The target was a zinc-binding protein from Pseudomonadota.

Target sequence: MPKAGTTSLPLVYACSGCSSVAQLANTFAVRLDRSGMAEMSCISGVGGGVAALTRVARSGRPILALDGCPLACVKACLASTGVEPGQHLVLNRLGATKRQHGECSEAEAGAAWQAVMSALSAIKDASPQPADKPAALAESDKLRQSSLE

Starting minibinder: GLREAKERILEILRERGANSPAGEREAYEIVRREFAESEEAARRLFESVKAYLASVSPDDPDAREEIADFLQNLEGIFEQHGIDLGVDYSFLQQ

All structures and binding outcomes here were computed, and none was measured.

Step 1 made E75→P and G76→A in binder helix 4, and the variant was predicted to bind far more weakly than the start. E75 had only grazed target P70, and G76 target N92 and R93, yet the variant could not be placed reliably. Proline may have disrupted the helix, or alanine's methyl group may have lacked room.

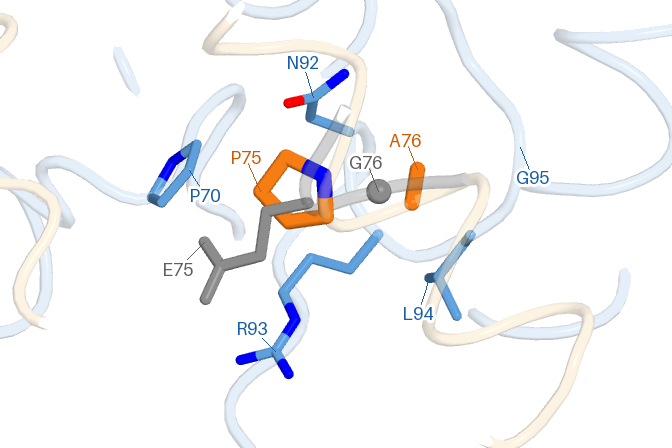
E75→P and G76→A laid onto the earlier pose near target P70, N92 and R93, with old side chains gray, new ones orange and target residues blue. Throughout, dashed lines are the polar contacts of just the one model drawn; a bond that most other predictions lack is treated as absent in the text.

Step 2 tried E24→D and E75→T on the starting design, with a strongly negative predicted effect. Binder E24, in helix 2, had rested against target R99 and formed a salt bridge with it. No dependable pose emerged. Aspartate keeps the charge but may have fallen short of R99, while β-branched threonine is a poor helix former.

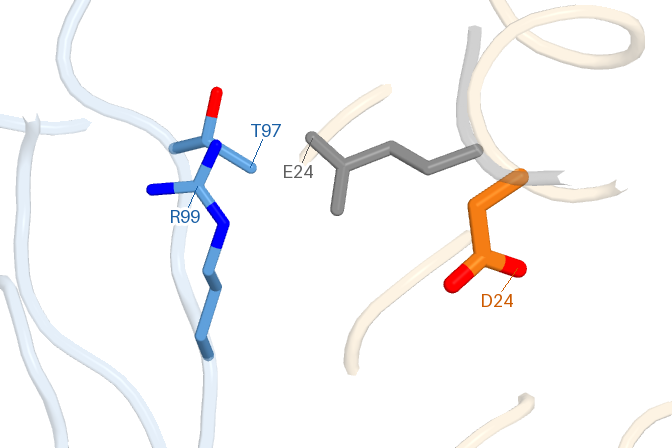
E24→D superimposed on the earlier pose, with target T97 and R99.

In step 3, D69→Y and L92→V were expected to hurt badly. Binder D69, in helix 4, had made a salt bridge to target K98 and a hydrogen bond to target Q100, whereas binder loop residue L92 only brushed target L71. The new binding mode was uncertain, but losing the charge beside K98 seemed the likelier problem.

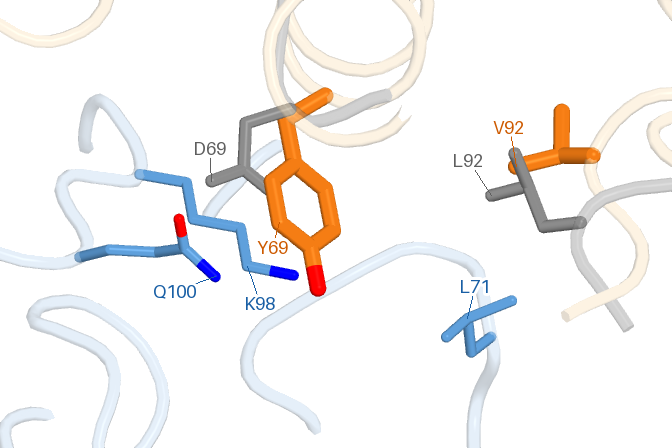
D69→Y and L92→V with target L71, K98 and Q100.

Step 4 paired E24→W with N73→Y and was far inferior by the score. Binder N73, in helix 4, had hydrogen-bonded to target N92 and the backbone of target K98. Tyrosine was probably too long to reproduce that arrangement, and tryptophan could not form the salt bridge to target R99. There was no trustworthy pose to check either idea against.

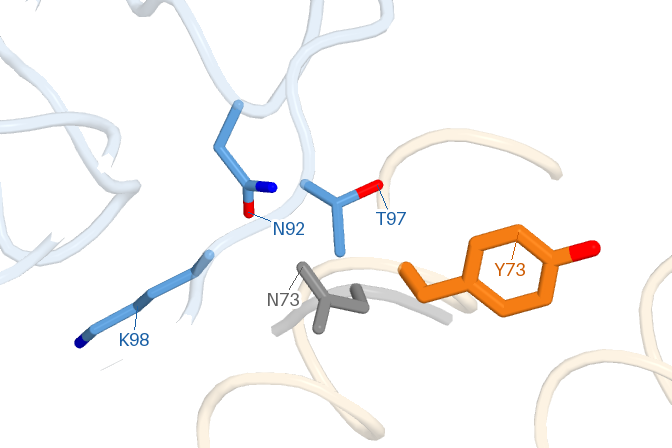
N73→Y overlaid on the earlier pose, beside target N92, T97 and K98.

Step 5 introduced Q72→L and E79→H in helix 4, which were predicted to stabilize the complex. Binder Q72 had lain against target P70 and hydrogen-bonded to target K98. Leucine gave up that bond but nestled against target P70, L71 and K98, with a backbone hydrogen bond to target N92. A nonpolar side chain plausibly suited this patch of proline, leucine and lysine methylenes.

Binder H79 still leaned on target R93, without the former salt bridge. Binder D84 also lost its bridge to R93, while binder E75 now paired with that arginine and pressed against target P70. Neither mutation was tested alone, and both were carried forward as the running best.

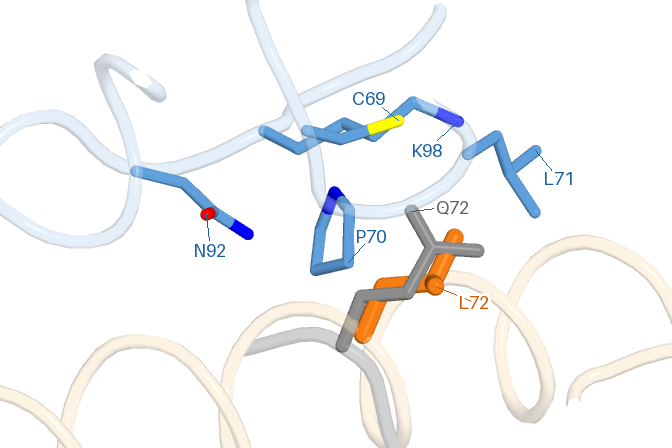
Q72→L among target C69, P70, L71, N92 and K98.

Step 6 added I77→Q and Y89→L, and the predicted effect was negative. Binder I77, in helix 4, had just reached target N92, while glutamine made no lasting contact. Binder loop residue Y89 had covered target P70 and L71, but leucine reached only P70. Reduced nonpolar coverage could explain the decline, although the polar replacement at 77 may have contributed.

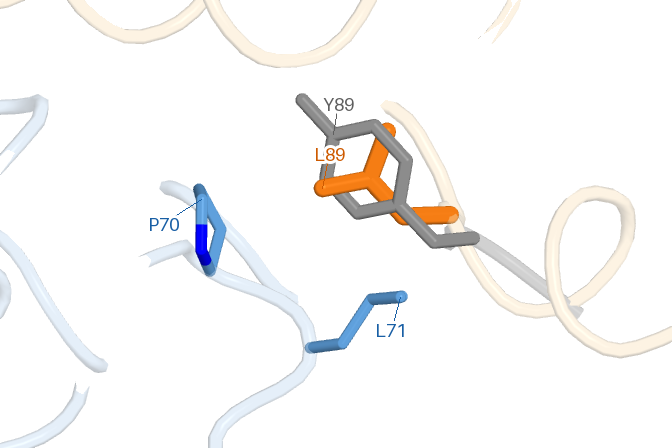
Y89→L by target P70 and L71, with the old binder laid onto the new pose.

With D69→E and Y89→R, step 7 was predicted to destabilize the complex severely. The binder had no well-defined placement. Glutamate's extra methylene may have misaligned the salt bridge to target K98, and arginine put a charge where an aromatic ring had met the nonpolar target residues P70 and L71.

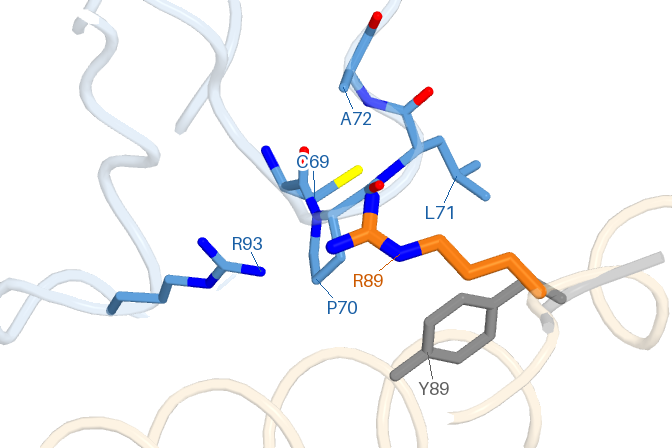
Y89→R set onto the earlier pose near target P70, L71 and R93.

Step 8 applied E24→D and E75→T again, now to the running best, and they were expected to hurt greatly. In this background both binder glutamates formed salt bridges, E24 to target R99 and E75 to target R93. Shortening one acid and removing the other could have undone both, though the resulting pose was too uncertain to tell.

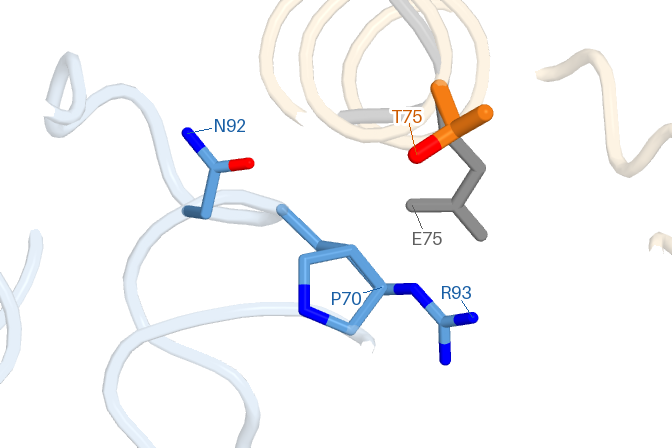
E75→T with target P70, N92 and R93.

Step 9 combined N73→H with E75→D, giving a variant predicted to bind much more weakly. It did not dock convincingly. Histidine can hydrogen-bond, but its ring may not have fitted where asparagine linked target N92 and K98. Alternatively, the shorter acid at binder position 75 might have altered the contacts with target P70 and R93.

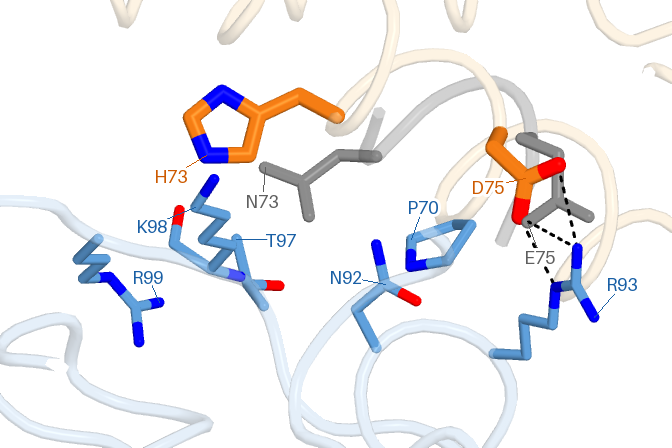
N73→H and E75→D near target P70, N92, R93 and K98.

E24→F and H79→S, in step 10, were markedly inferior by the score. Binder F24 lost the salt bridge to target R99 and found no steady partner. Binder S79 still touched target R93, and binder L92 gained contact with target L71. The missing charge pair was the most visible explanation, although serine also offers less surface than histidine.

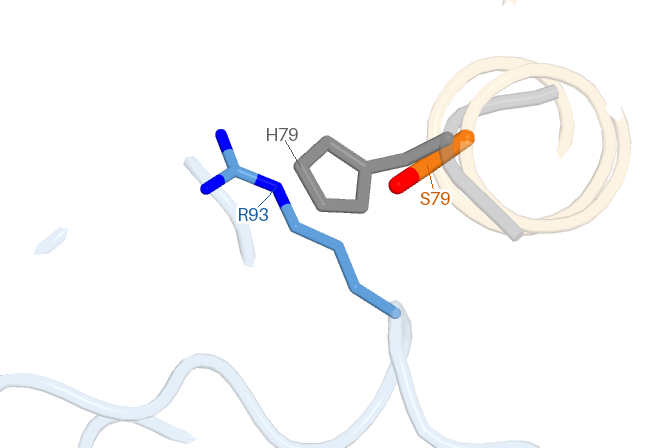
H79→S next to target R93.

For step 11, N73→L and Q80→M, the predicted effect was large and negative. Leucine is close to asparagine in size, but its side chain cannot supply the hydrogen bonds to target N92 and K98. Binder Q80, in helix 4, had rested on target R93. Without a reliable pose, methionine's part remained unclear.

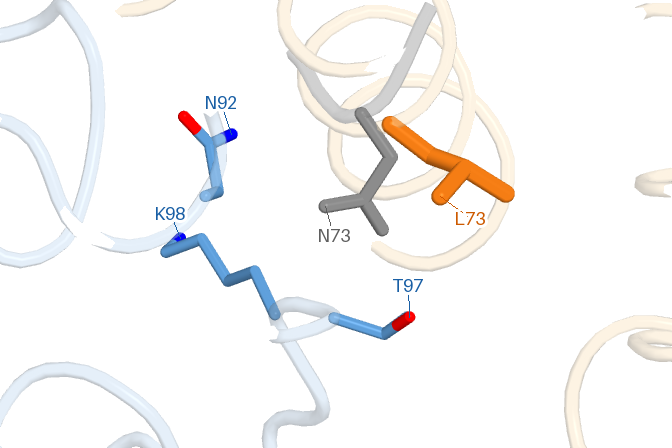
N73→L placed on the earlier pose, with target N92, T97 and K98.

Step 12 made E24→R and Q80→L, which were predicted to destabilize the complex greatly. No credible arrangement was found. Reversing the charge at binder position 24 probably turned attraction to target R99 into repulsion, while leucine removed a polar amide from beside target R93.

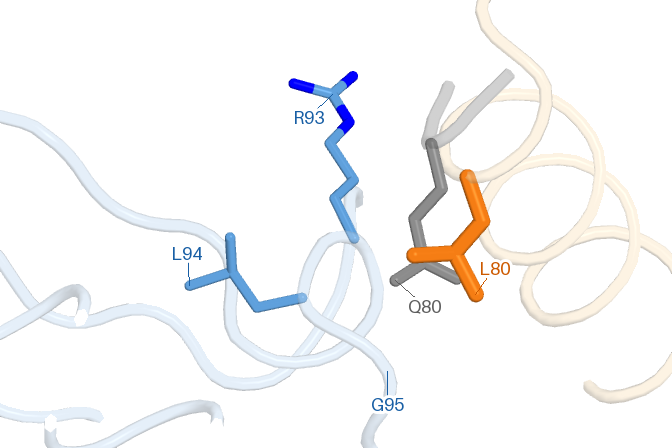
Q80→L alongside target R93, L94 and G95.

After Y28→G and L72→V in step 13, the binder was predicted to bind more weakly. Its V72 contacted target P70 and N92 but no longer reached L71 or K98, and binder E75 lost its packing against P70. Binder Y28, in helix 2, had skimmed target T97, and glycine kept no regular contact. Valine seemed too short for the patch, though glycine may also have loosened its helix.

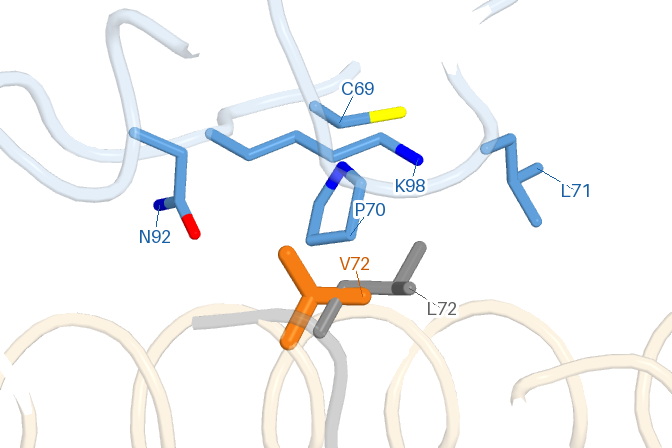
L72→V amid target P70, L71, N92 and K98.

Step 14 brought E75→D and Y89→W, and the result was superior by the score. Binder D75 kept the contact with target P70 and the salt bridge to target R93, and binder W89 covered target P70 and L71 as tyrosine had. These unchanged partners did not explain the gain, though the larger indole may have buried more nonpolar surface. Both mutations entered the running best. That aspartate was tolerated here suggested N73→H had been the main trouble in step 9.

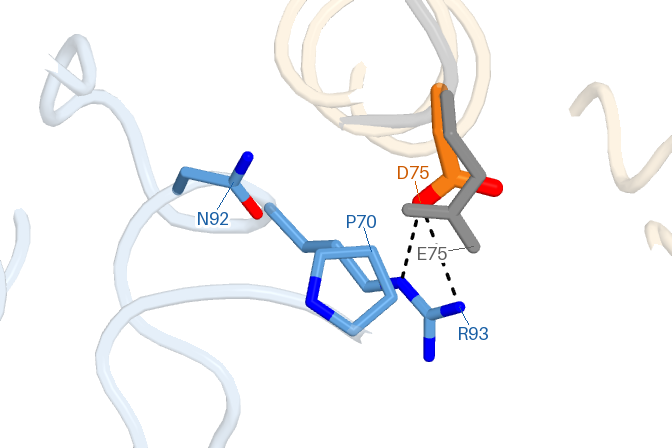
E75→D beside target P70, N92 and R93.

In step 15, D69→E and G76→Y were expected to hurt severely. The complex could not be modelled with confidence. Lengthening the binder's acid may again have disturbed its pairing with target K98, and tyrosine probably crowded the spot where glycine had sat close to target N92 and R93.

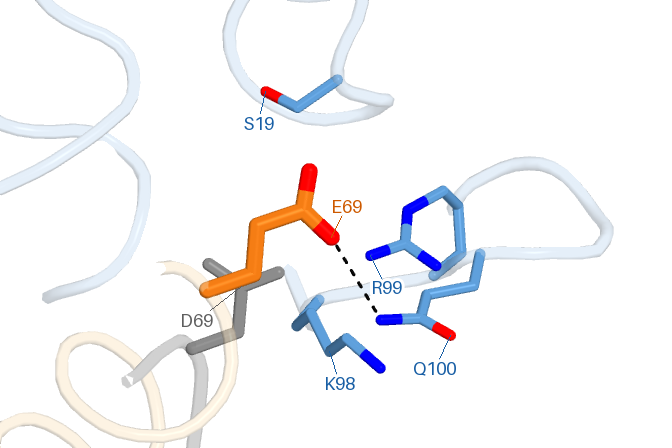
D69→E with target S19, K98, R99 and Q100.

Step 16 tested E24→G and G76→T, and this variant was predicted to bind far more weakly. It also lacked a clear pose. Glycine at binder position 24 removed the partner of target R99, while threonine added a branched side chain facing target N92 and R93, where space may have been tight.

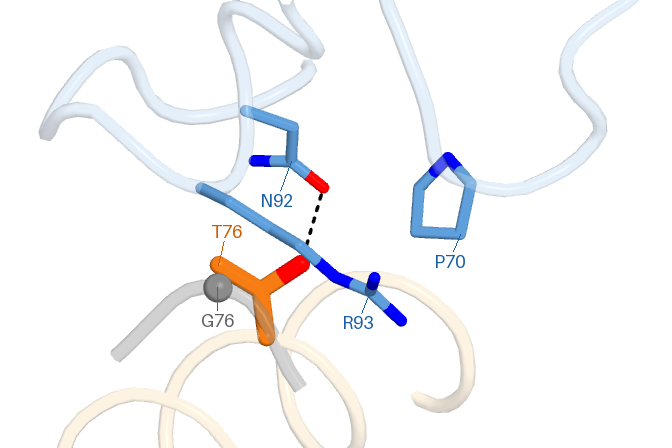
G76→T near target P70, N92 and R93.

The overall best was the design from step 14, carrying Q72→L, E75→D, E79→H and Y89→W. It was far superior to the start by the score, and its interface was predicted with confidence.

Final sequence: GLREAKERILEILRERGANSPAGEREAYEIVRREFAESEEAARRLFESVKAYLASVSPDDPDAREEIADFLLNLDGIFHQHGIDLGVDWSFLQQ

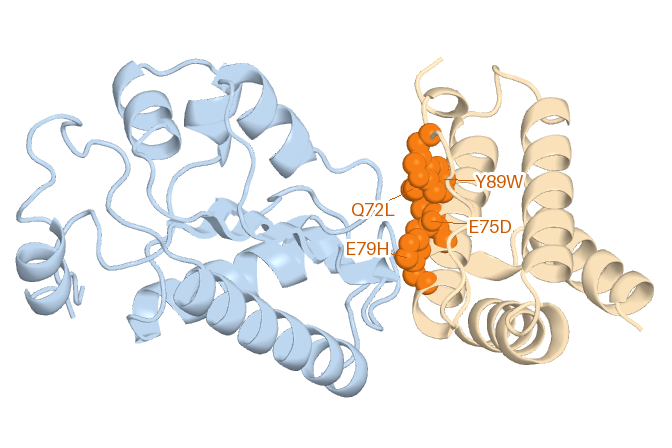
The whole final complex, with the target pale blue, the binder pale orange and side chains that differ from the start as orange spheres.

For this target, the predictions favored a binder that covered target P70 and L71 with sizeable hydrophobic side chains: leucine at binder position 72 and an aromatic ring at 89, tryptophan in the best design. Around that patch they favored acids facing the target's basic residues, with binder E24 at R99, D69 at K98, and D75 or E75 at R93. Binder N73 supplied a compact amide for hydrogen bonds to target N92 and the K98 backbone. Binder H79 lay against target R93, and binder E65, which was never varied, hydrogen-bonded to target Q100.

Mutations always came in pairs, so the preference at any single position was an inference. With that caveat, the predictions argued against changing the length or charge of binder E24 and D69, replacing N73, or putting anything larger than glycine at 76. They also disfavored proline or threonine at 75, nonpolar replacements for Q80, valine at 72, and leucine or arginine in place of the ring at 89.